A lysine wedged between a proline and a glycine marks the site on this pyridoxamine 5'-phosphate oxidase family protein from Methanomassiliicoccus sp. It sits on a strand, surrounded by loops, one of them rich in proline and other nonpolar residues. A 63-residue helical minibinder was mutated against this surface, with all structures and binding effects predicted from computer models rather than measured.

Target sequence: MSDEVKQFVRQHRPALLATVSPDGVPNIAPKGSLTVLDDERLVYADLVGGRTSSNLASRPQVAVVVIDQYGRGYQIKGRGQRDETGAAYERLCDISSSLKIPLPPPQTVMVIAVDEVSRFDPPKTQRAE

Starting binder: MNMSPPQRMVYGQILEILDEGGLDDAGKAEVRAILDRVEEAKTEEERDALLQEAVEVYRKSLQ

The two are predicted to dock like this:
């Protein structure tokens, strides 16, 4: 991921995360903690579990959308997996601790290996401004 | 309204809670009312306190 894409992901929350059930049913959920882990990976805290967590347990394919109020942003496709080793977990906890908000600890942290990035842009005449 | 990046993270997590966090109708209504106040808040400190209130509704629901 380019520096532009990484900056955009860090600045635009919540991200929208798409997953697919074993039966092929899509689910889209907001992920407030989704951010950049490194040049090729994203990370988010799996706070509530739910359909997103269940779908990722059976199918790793995901799509992420980050988008601003003007319709600019990115679709990021990849493969998600659980990370229980703690390093990515500690990074997300550090961000949360600056607010002193006592969230229940997530059961897991999810890491997304990025495969593809697509850009959403308004028409060129609007962007020239 | 200007939320800081950490505040936007927590705000998004509260949306996750409203979606699949298991709150009953009364809890959802309480959290939604708190989020309306977040959008009207004028200071970072006021937003932090309101976000903490919403998180506390969720935390109590787990007991």
């Amino acid at each position: 991921m380019s520096d532009e894409v990484k900056q955009f992901v860090r600045q635009h929350r919540p991200a929208l995360l798409a997953t697919v059930s074993p039966d092929g049913v899509p689910n889209i959920a907001p992920k407030g903690s989704l951010t950049v882990l490194d040049d090729e990976r994203l990370v988010y805290a799996d706070l509530v579990g739910g359909r997103t967590s269940s779908n990722l347990a059976s199918r790793p394919q995901v799509a992420v959308v980050v988008i601003d109020q003007y319709g600019r942003g990115y679709q990021i496709k990849g493969r998600g997996q659980r990370d229980e080793t703690g390093a990515a977990y500690e990074r997300l906890c550090d961000i949360s601790s600056s607010l002193k908000i006592p969230l229940p600890p997530p059961q897991t942290v999810m890491v997304i290996a990025v495969d593809e990035v697509s850009r959403f842009d308004p028409p060129k005449t609007q962007r020239a401004e | 309204m200007n939320m800081s990046p950490p505040q936007r993270m927590v705000y998004g997590q509260i949306l996750e809670i409203l979606d699949e966090g298991g709150l009953d109708d009364a809890g959802k209504a309480e959290v939604r009312a708190i989020l309306d106040r977040v959008e009207e808040a004028k200071t970072e400190e006021e937003r932090d306190a309101l976000l903490q209130e919403a998180v506390e509704v969720y935390r109590k629901s787990l007991q």

The binder's first helix lay across the target's Pro30, Lys31 and Gly32, while its third rested on the target's Ile101, Leu103 and Pro104. Each variant was compared with the parent, the best design up to that point.

The first variant, I17M, E20Q and L62K, scored far below the parent. The binder's Glu20 had hydrogen-bonded to the backbone of target Arg51, Ile17 had grazed target Val48, and Leu62 had rested on target Pro104. No reliable pose emerged, leaving the new contacts unknown.

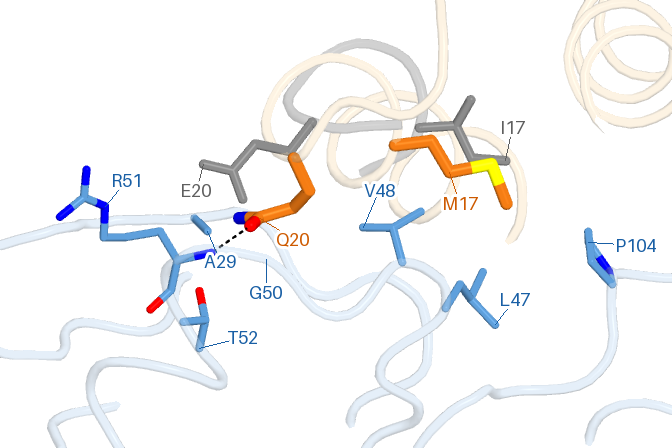
E20Q and I17M near target Val48, Gly50 and Arg51, with old side chains gray, new ones orange and target residues blue. Here and below, any dashes link polar atoms that lie close in one sampled model; only those that persist from model to model count as bonds in the text.

L15A with E20Y was expected to reduce affinity sharply, and the placement was again uncertain. Alanine would cover less of target Pro30 than leucine had, and tyrosine put a bulky, neutral ring where glutamate had met the target's backbone.

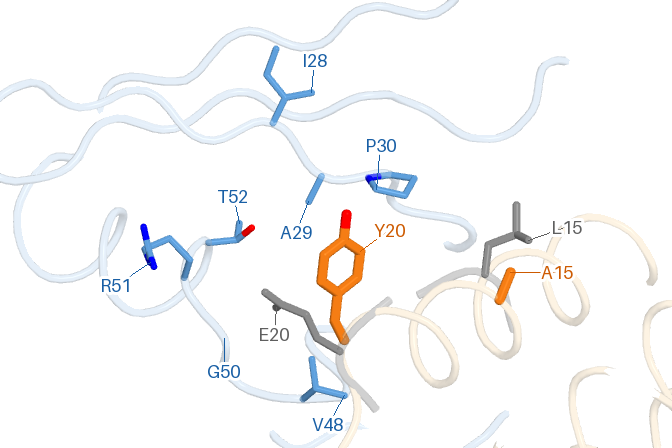
E20Y and L15A beside target Pro30, Gly50 and Arg51.

Combining G12M, L15Y and V55L gave a design expected to be a weaker binder, with no dependable pose. All three enlarged residues facing the target: Gly12 near its Pro14 and Gly32, Leu15 on its Pro30, and Val55 on its Ile101 and Leu103. Crowding was a possible cause.

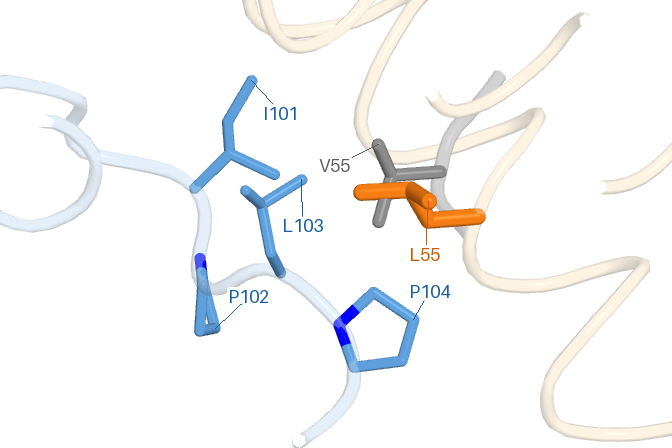
V55L beside target Ile101 and Leu103.

E20R, D48E and V55I also scored below the parent, and the model could not settle on a complex. Reversing the charge of binder position 20 near target Lys31 and Arg51 seemed a likelier culprit than the two conservative swaps.

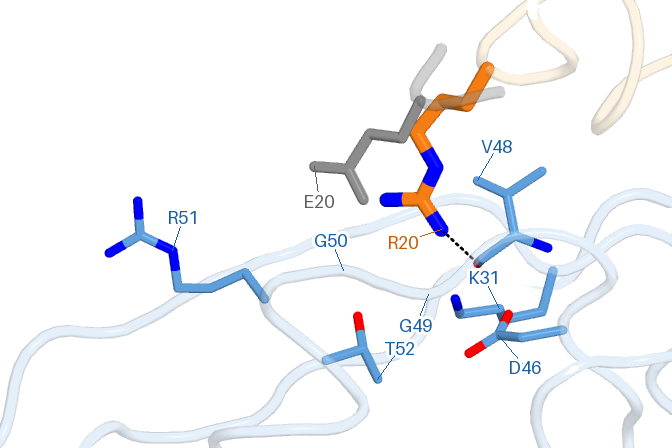
E20R among target Lys31, Gly50 and Arg51.

A much weaker binder was expected from P5I, E16M and Y58F, which yielded no trustworthy pose. The binder's Glu16 had formed a salt bridge with target Lys31, something methionine cannot do. Its Tyr58, on target Pro104, also lost a hydroxyl, while Pro5 had lacked a stable contact.

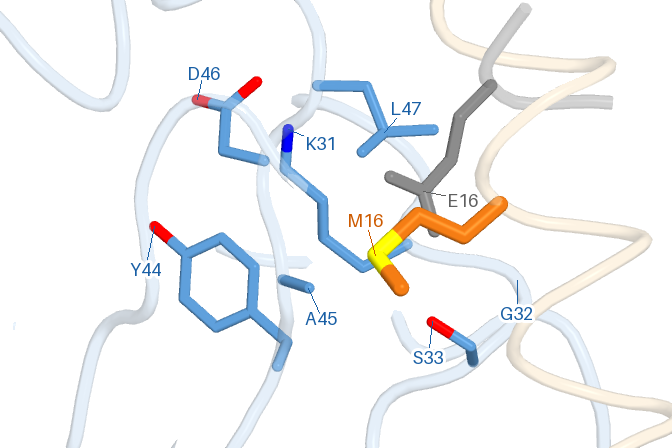
E16M beside target Lys31 and Gly32.

R8Q with M9Y was expected to enhance affinity, and this variant became the parent. The binder's Gln8 packed against target Arg13, where arginine had hydrogen-bonded to the backbone. Its Tyr9 kept methionine's contacts with target Arg13, Ser33 and Ile95 and reached Gly32 and Leu99 too, so broader coverage may have helped.

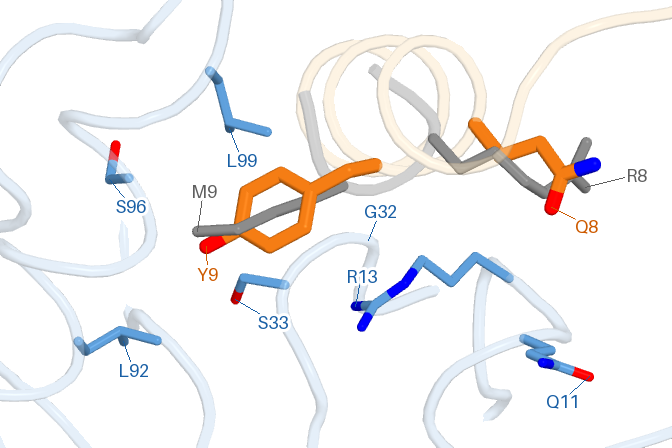
M9Y and R8Q near target Arg13, Ser33 and Leu99.

G12Y, E20Q and Y58L scored far below this parent and left the docking unresolved. The binder's Glu20 now paired with target Lys31 and hydrogen-bonded to Arg51 and Thr52, a setting suited to a charged carboxylate. Adding a ring at binder position 12, or removing the one on target Leu103 and Pro104, could also have hurt.

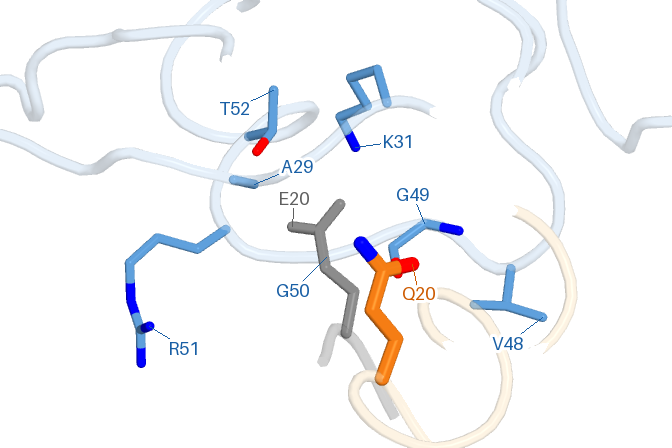
E20Q near target Lys31, Arg51 and Thr52.

Next came V38L and R47Y, which scored above the parent and were kept. Neither position, in the binder's second and third helices, touched the target consistently before or after. Binder Pro6 gained target Leu99 and binder Tyr9 gained Ile101, but other contacts were lost, so the benefit had no clear explanation.

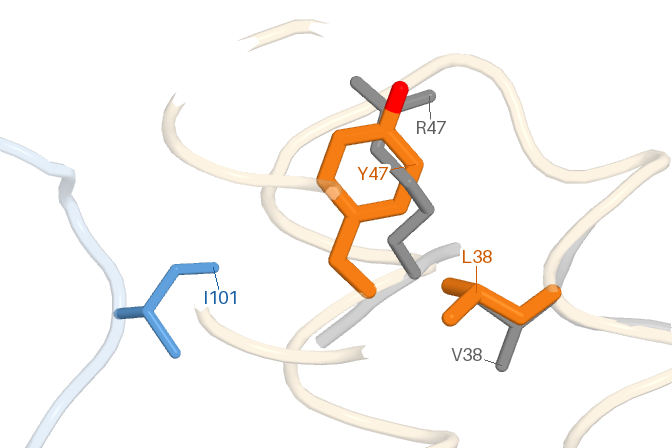
R47Y and V38L with target Ile101, the old binder overlaid on the new pose.

V10L, E16W and Y58W were expected to reduce affinity greatly, and no convincing complex formed in the model. Tryptophan removed the binder's Glu16 salt bridge to target Lys31, while the other mutations added bulk against target Ile101 and Val48.

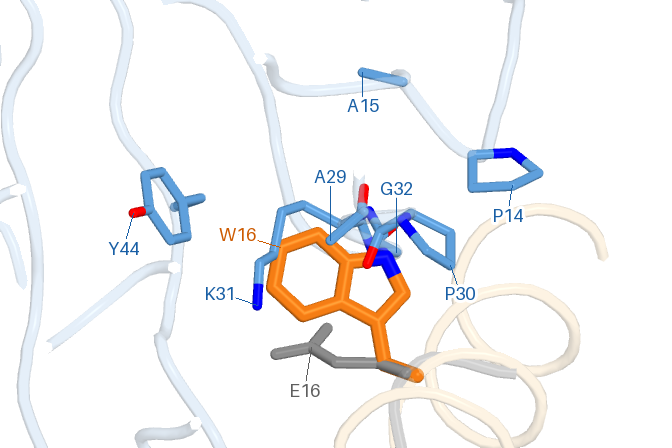
E16W near target Lys31 and Gly32, the variant overlaid on the earlier design's pose.

The variant carrying Y9E, E20Q and Y47L scored far below the parent, also without a secure pose. It put a charge where the binder's Tyr9 had packed on target Ile101 and removed the charge that paired with target Lys31. Binder Tyr47 had made no lasting contact.

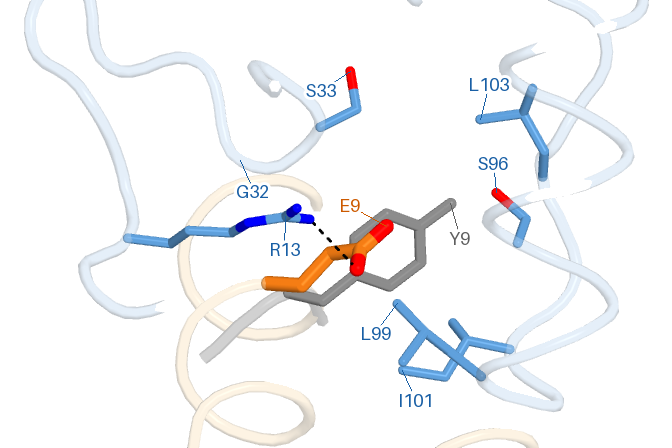
Y9E among target Arg13, Ser33 and Ile101.

Q13L and S61K scored about level with the parent and were not kept. The binder's Leu13 packed on target Leu47, as glutamine had, and added Gly32, suggesting that a polar group was unnecessary there. Binder position 61 stayed off the interface.

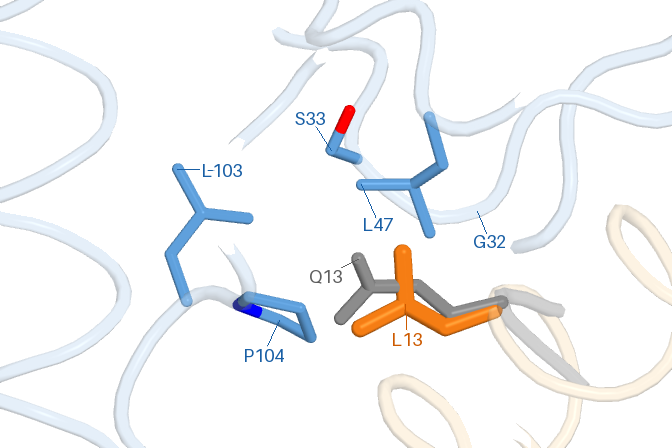
Q13L beside target Gly32 and Leu47.

Restoring three starting residues with Q8R, Y9M and L38V was expected to give a weaker binder. The binder's Arg8 made the same contacts as glutamine, and position 38 still made none. Its Met9 kept target Arg13 and Ser33 but lost Gly32 and Ile101, which may have been the cost.

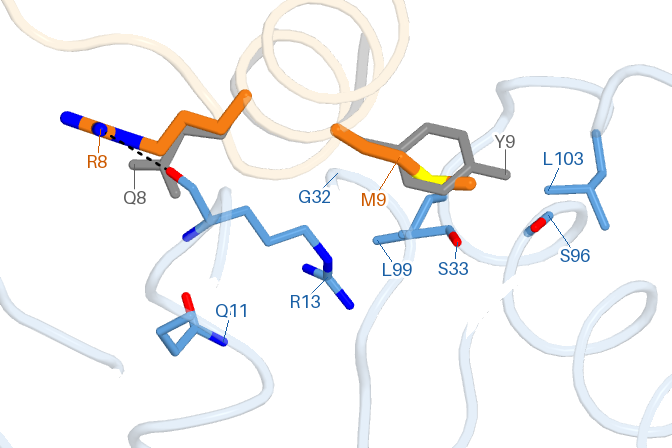
Y9M and Q8R near target Arg13, Gly32 and Ser33.

Y9L paired with Q13E scored far below the parent. The binder's Leu9 no longer reached target Ile101. Its Glu13 traded packing on target Leu47 for hydrogen bonds to the Gly32 and Ser33 backbone, while its Glu16 lost the bond to Gly32. The two acids may have competed for that stretch.

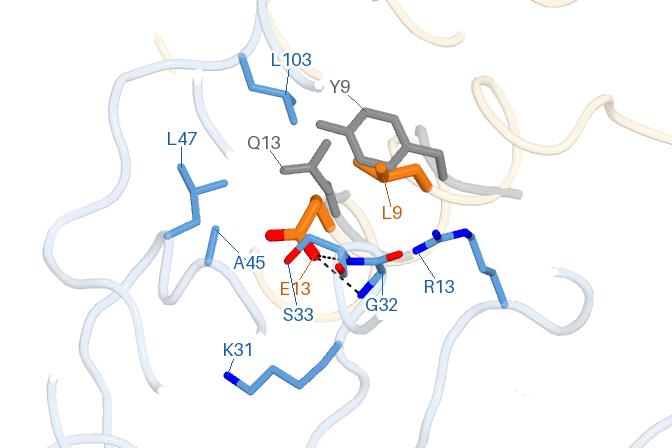
Y9L and Q13E near target Gly32, Ser33 and Leu47.

With Y9M, E56D and Y58W, affinity was expected to fall. The binder's Met9 left target Arg13 and Ile101 for Ile95, Leu99 and Leu103, and its Trp58 lay on target Leu103 and Pro104 instead of Val48. Binder position 56 made no contact. The rearranged packing did not obviously explain the loss.

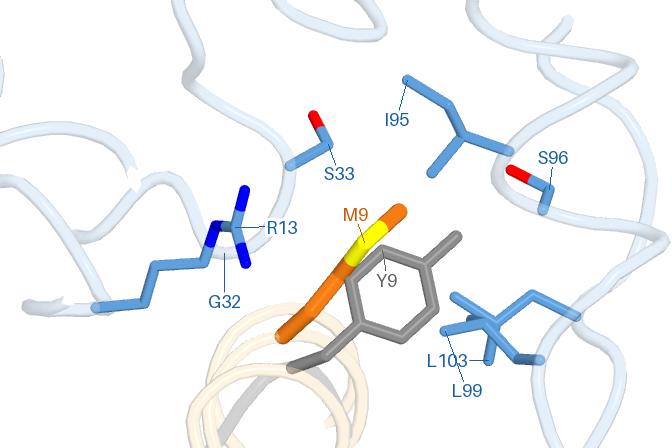
Y9M among target Ile95, Leu99 and Leu103.

Q8R, Y9F and R32Y together scored below the parent. The binder's Arg8 bonded to the backbone of target Gln11 instead of Arg13, and position 32 stayed clear of the target. Its Phe9 gave up target Arg13 and Gly32 for Ser96 and Leu99, so a ring alone did not preserve tyrosine's placement.

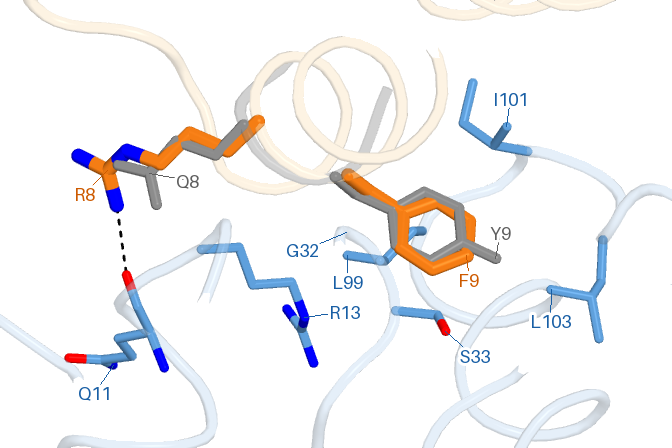
Y9F and Q8R near target Gln11, Arg13 and Leu99.

A stronger binder was expected from Q7K, D48T and K60R, and all three were carried forward. Only Thr48 touched the target, packing on its Pro102 where aspartate had merely brushed the loop. Binder Pro6 and Tyr47 also gained target Ile101. An uncharged side chain plausibly suited this nonpolar patch, though its effect was not isolated.

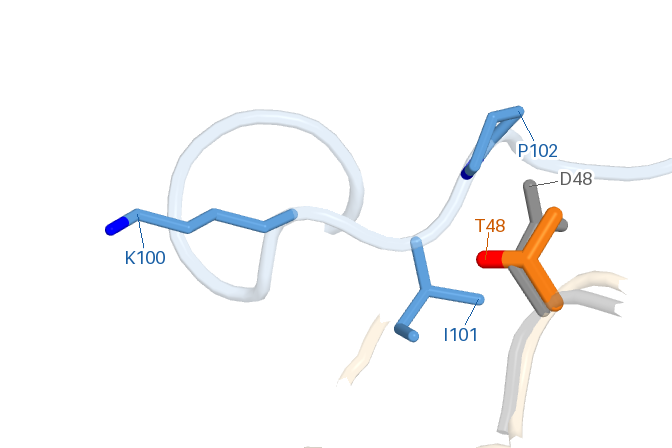
D48T beside target Ile101 and Pro102.

E16Q with E44F scored far below the new parent and could not be placed reliably. Glutamine kept the shape of the binder's Glu16 but lacked its charge for target Lys31. The binder's Glu44 had lain against target Lys100 and Ile101, so losing that acid may have mattered too.

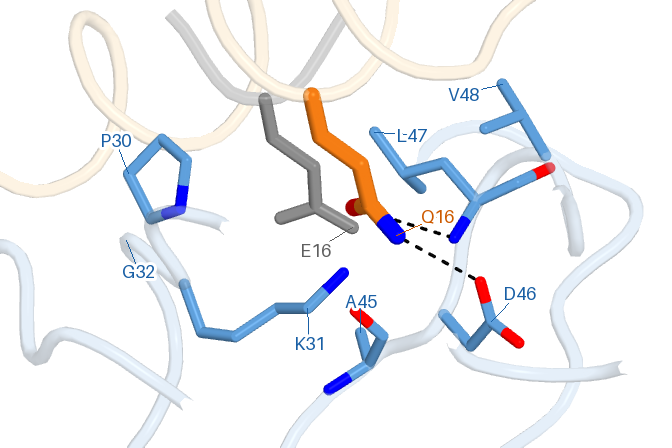
E16Q near target Lys31, Asp46 and Leu47.

For P5D and Y9E, a large reduction in affinity was expected. The binder's Glu9 formed a salt bridge with target Arg13 but abandoned Ser96, Leu99 and Ile101, and its Asp5 lost proline's light touch on Leu99. The new ion pair apparently could not repay the lost packing.

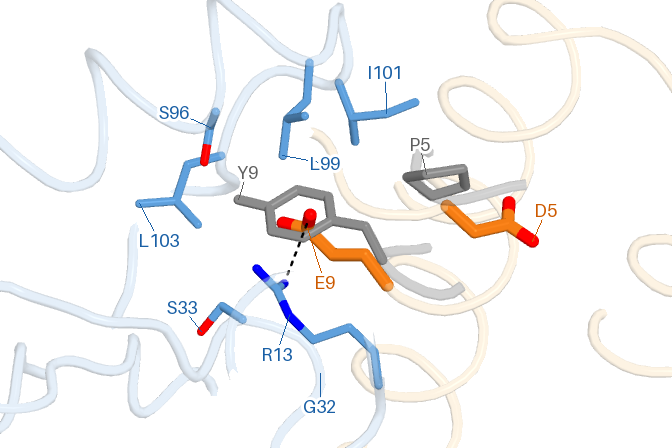
Y9E and P5D near target Arg13, Leu99 and Ile101.

Y9M, Q13L and E56D scored above the parent and were adopted. The binder's Met9 held target Arg13, Ser33 and Ser96 but released Leu99 and Ile101, its Leu13 kept glutamine's contacts with target Gly32 and Leu47, and position 56 remained away from the interface. Binder Gln8 gained a bond to the backbone of target Gln11. Since Y9M had appeared in losing variants and Q13L in a neutral one, the gain probably depended on context.

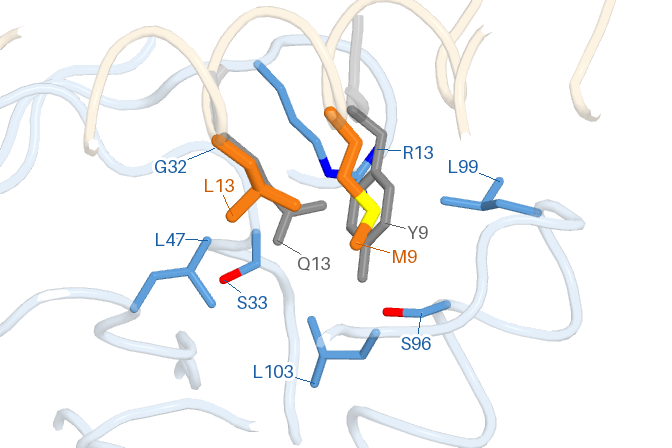
Y9M and Q13L near target Arg13, Ser33 and Leu47.

That variant was the best overall, scoring far above the start with a confidently modelled interface. It carried Q7K, R8Q, Q13L, V38L, R47Y, D48T, E56D and K60R, with position 9 back to methionine.

Final binder: MNMSPPKQMVYGLILEILDEGGLDDAGKAEVRAILDRLEEAKTEEEYTALLQEAVDVYRRSLQ

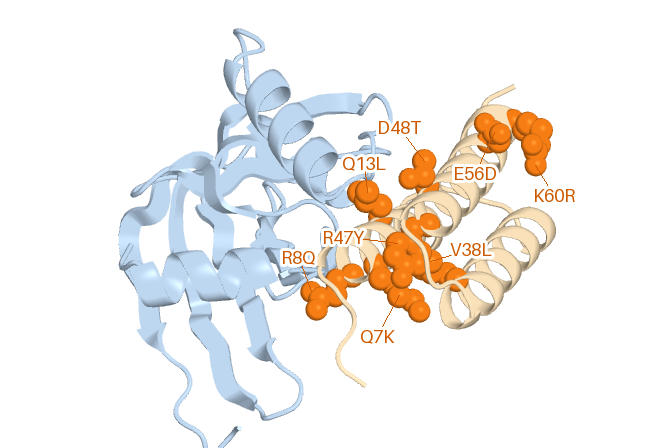
The final complex, with the target pale blue, the binder pale orange and side chains that differ from the start as orange spheres.

The predictions favored glutamates at binder positions 16 and 20, beside target Lys31, despite the nearby like charge of target Asp46. In the final model, Glu20 held the salt bridge and hydrogen-bonded to target Arg51 and Thr52, while Glu16 bonded to the backbone of target Gly32. Every variant replacing either scored lower, though always alongside other mutations.

Along the rest of the binder's first helix, the predictions favored glutamine at position 8 against target Arg13, methionine or tyrosine at 9 over target Ser33, and leucine or glutamine at 13 on target Leu47. The target's stretch from Leu99 to Pro104 was covered mostly by uncharged side chains: the binder's Pro6, Val10, Tyr47, Thr48, Leu51 and Val55. The changes to avoid, on these predictions, were acids at binder positions 9 and 13, bulk at Gly12, and replacements for Leu15 or Tyr58.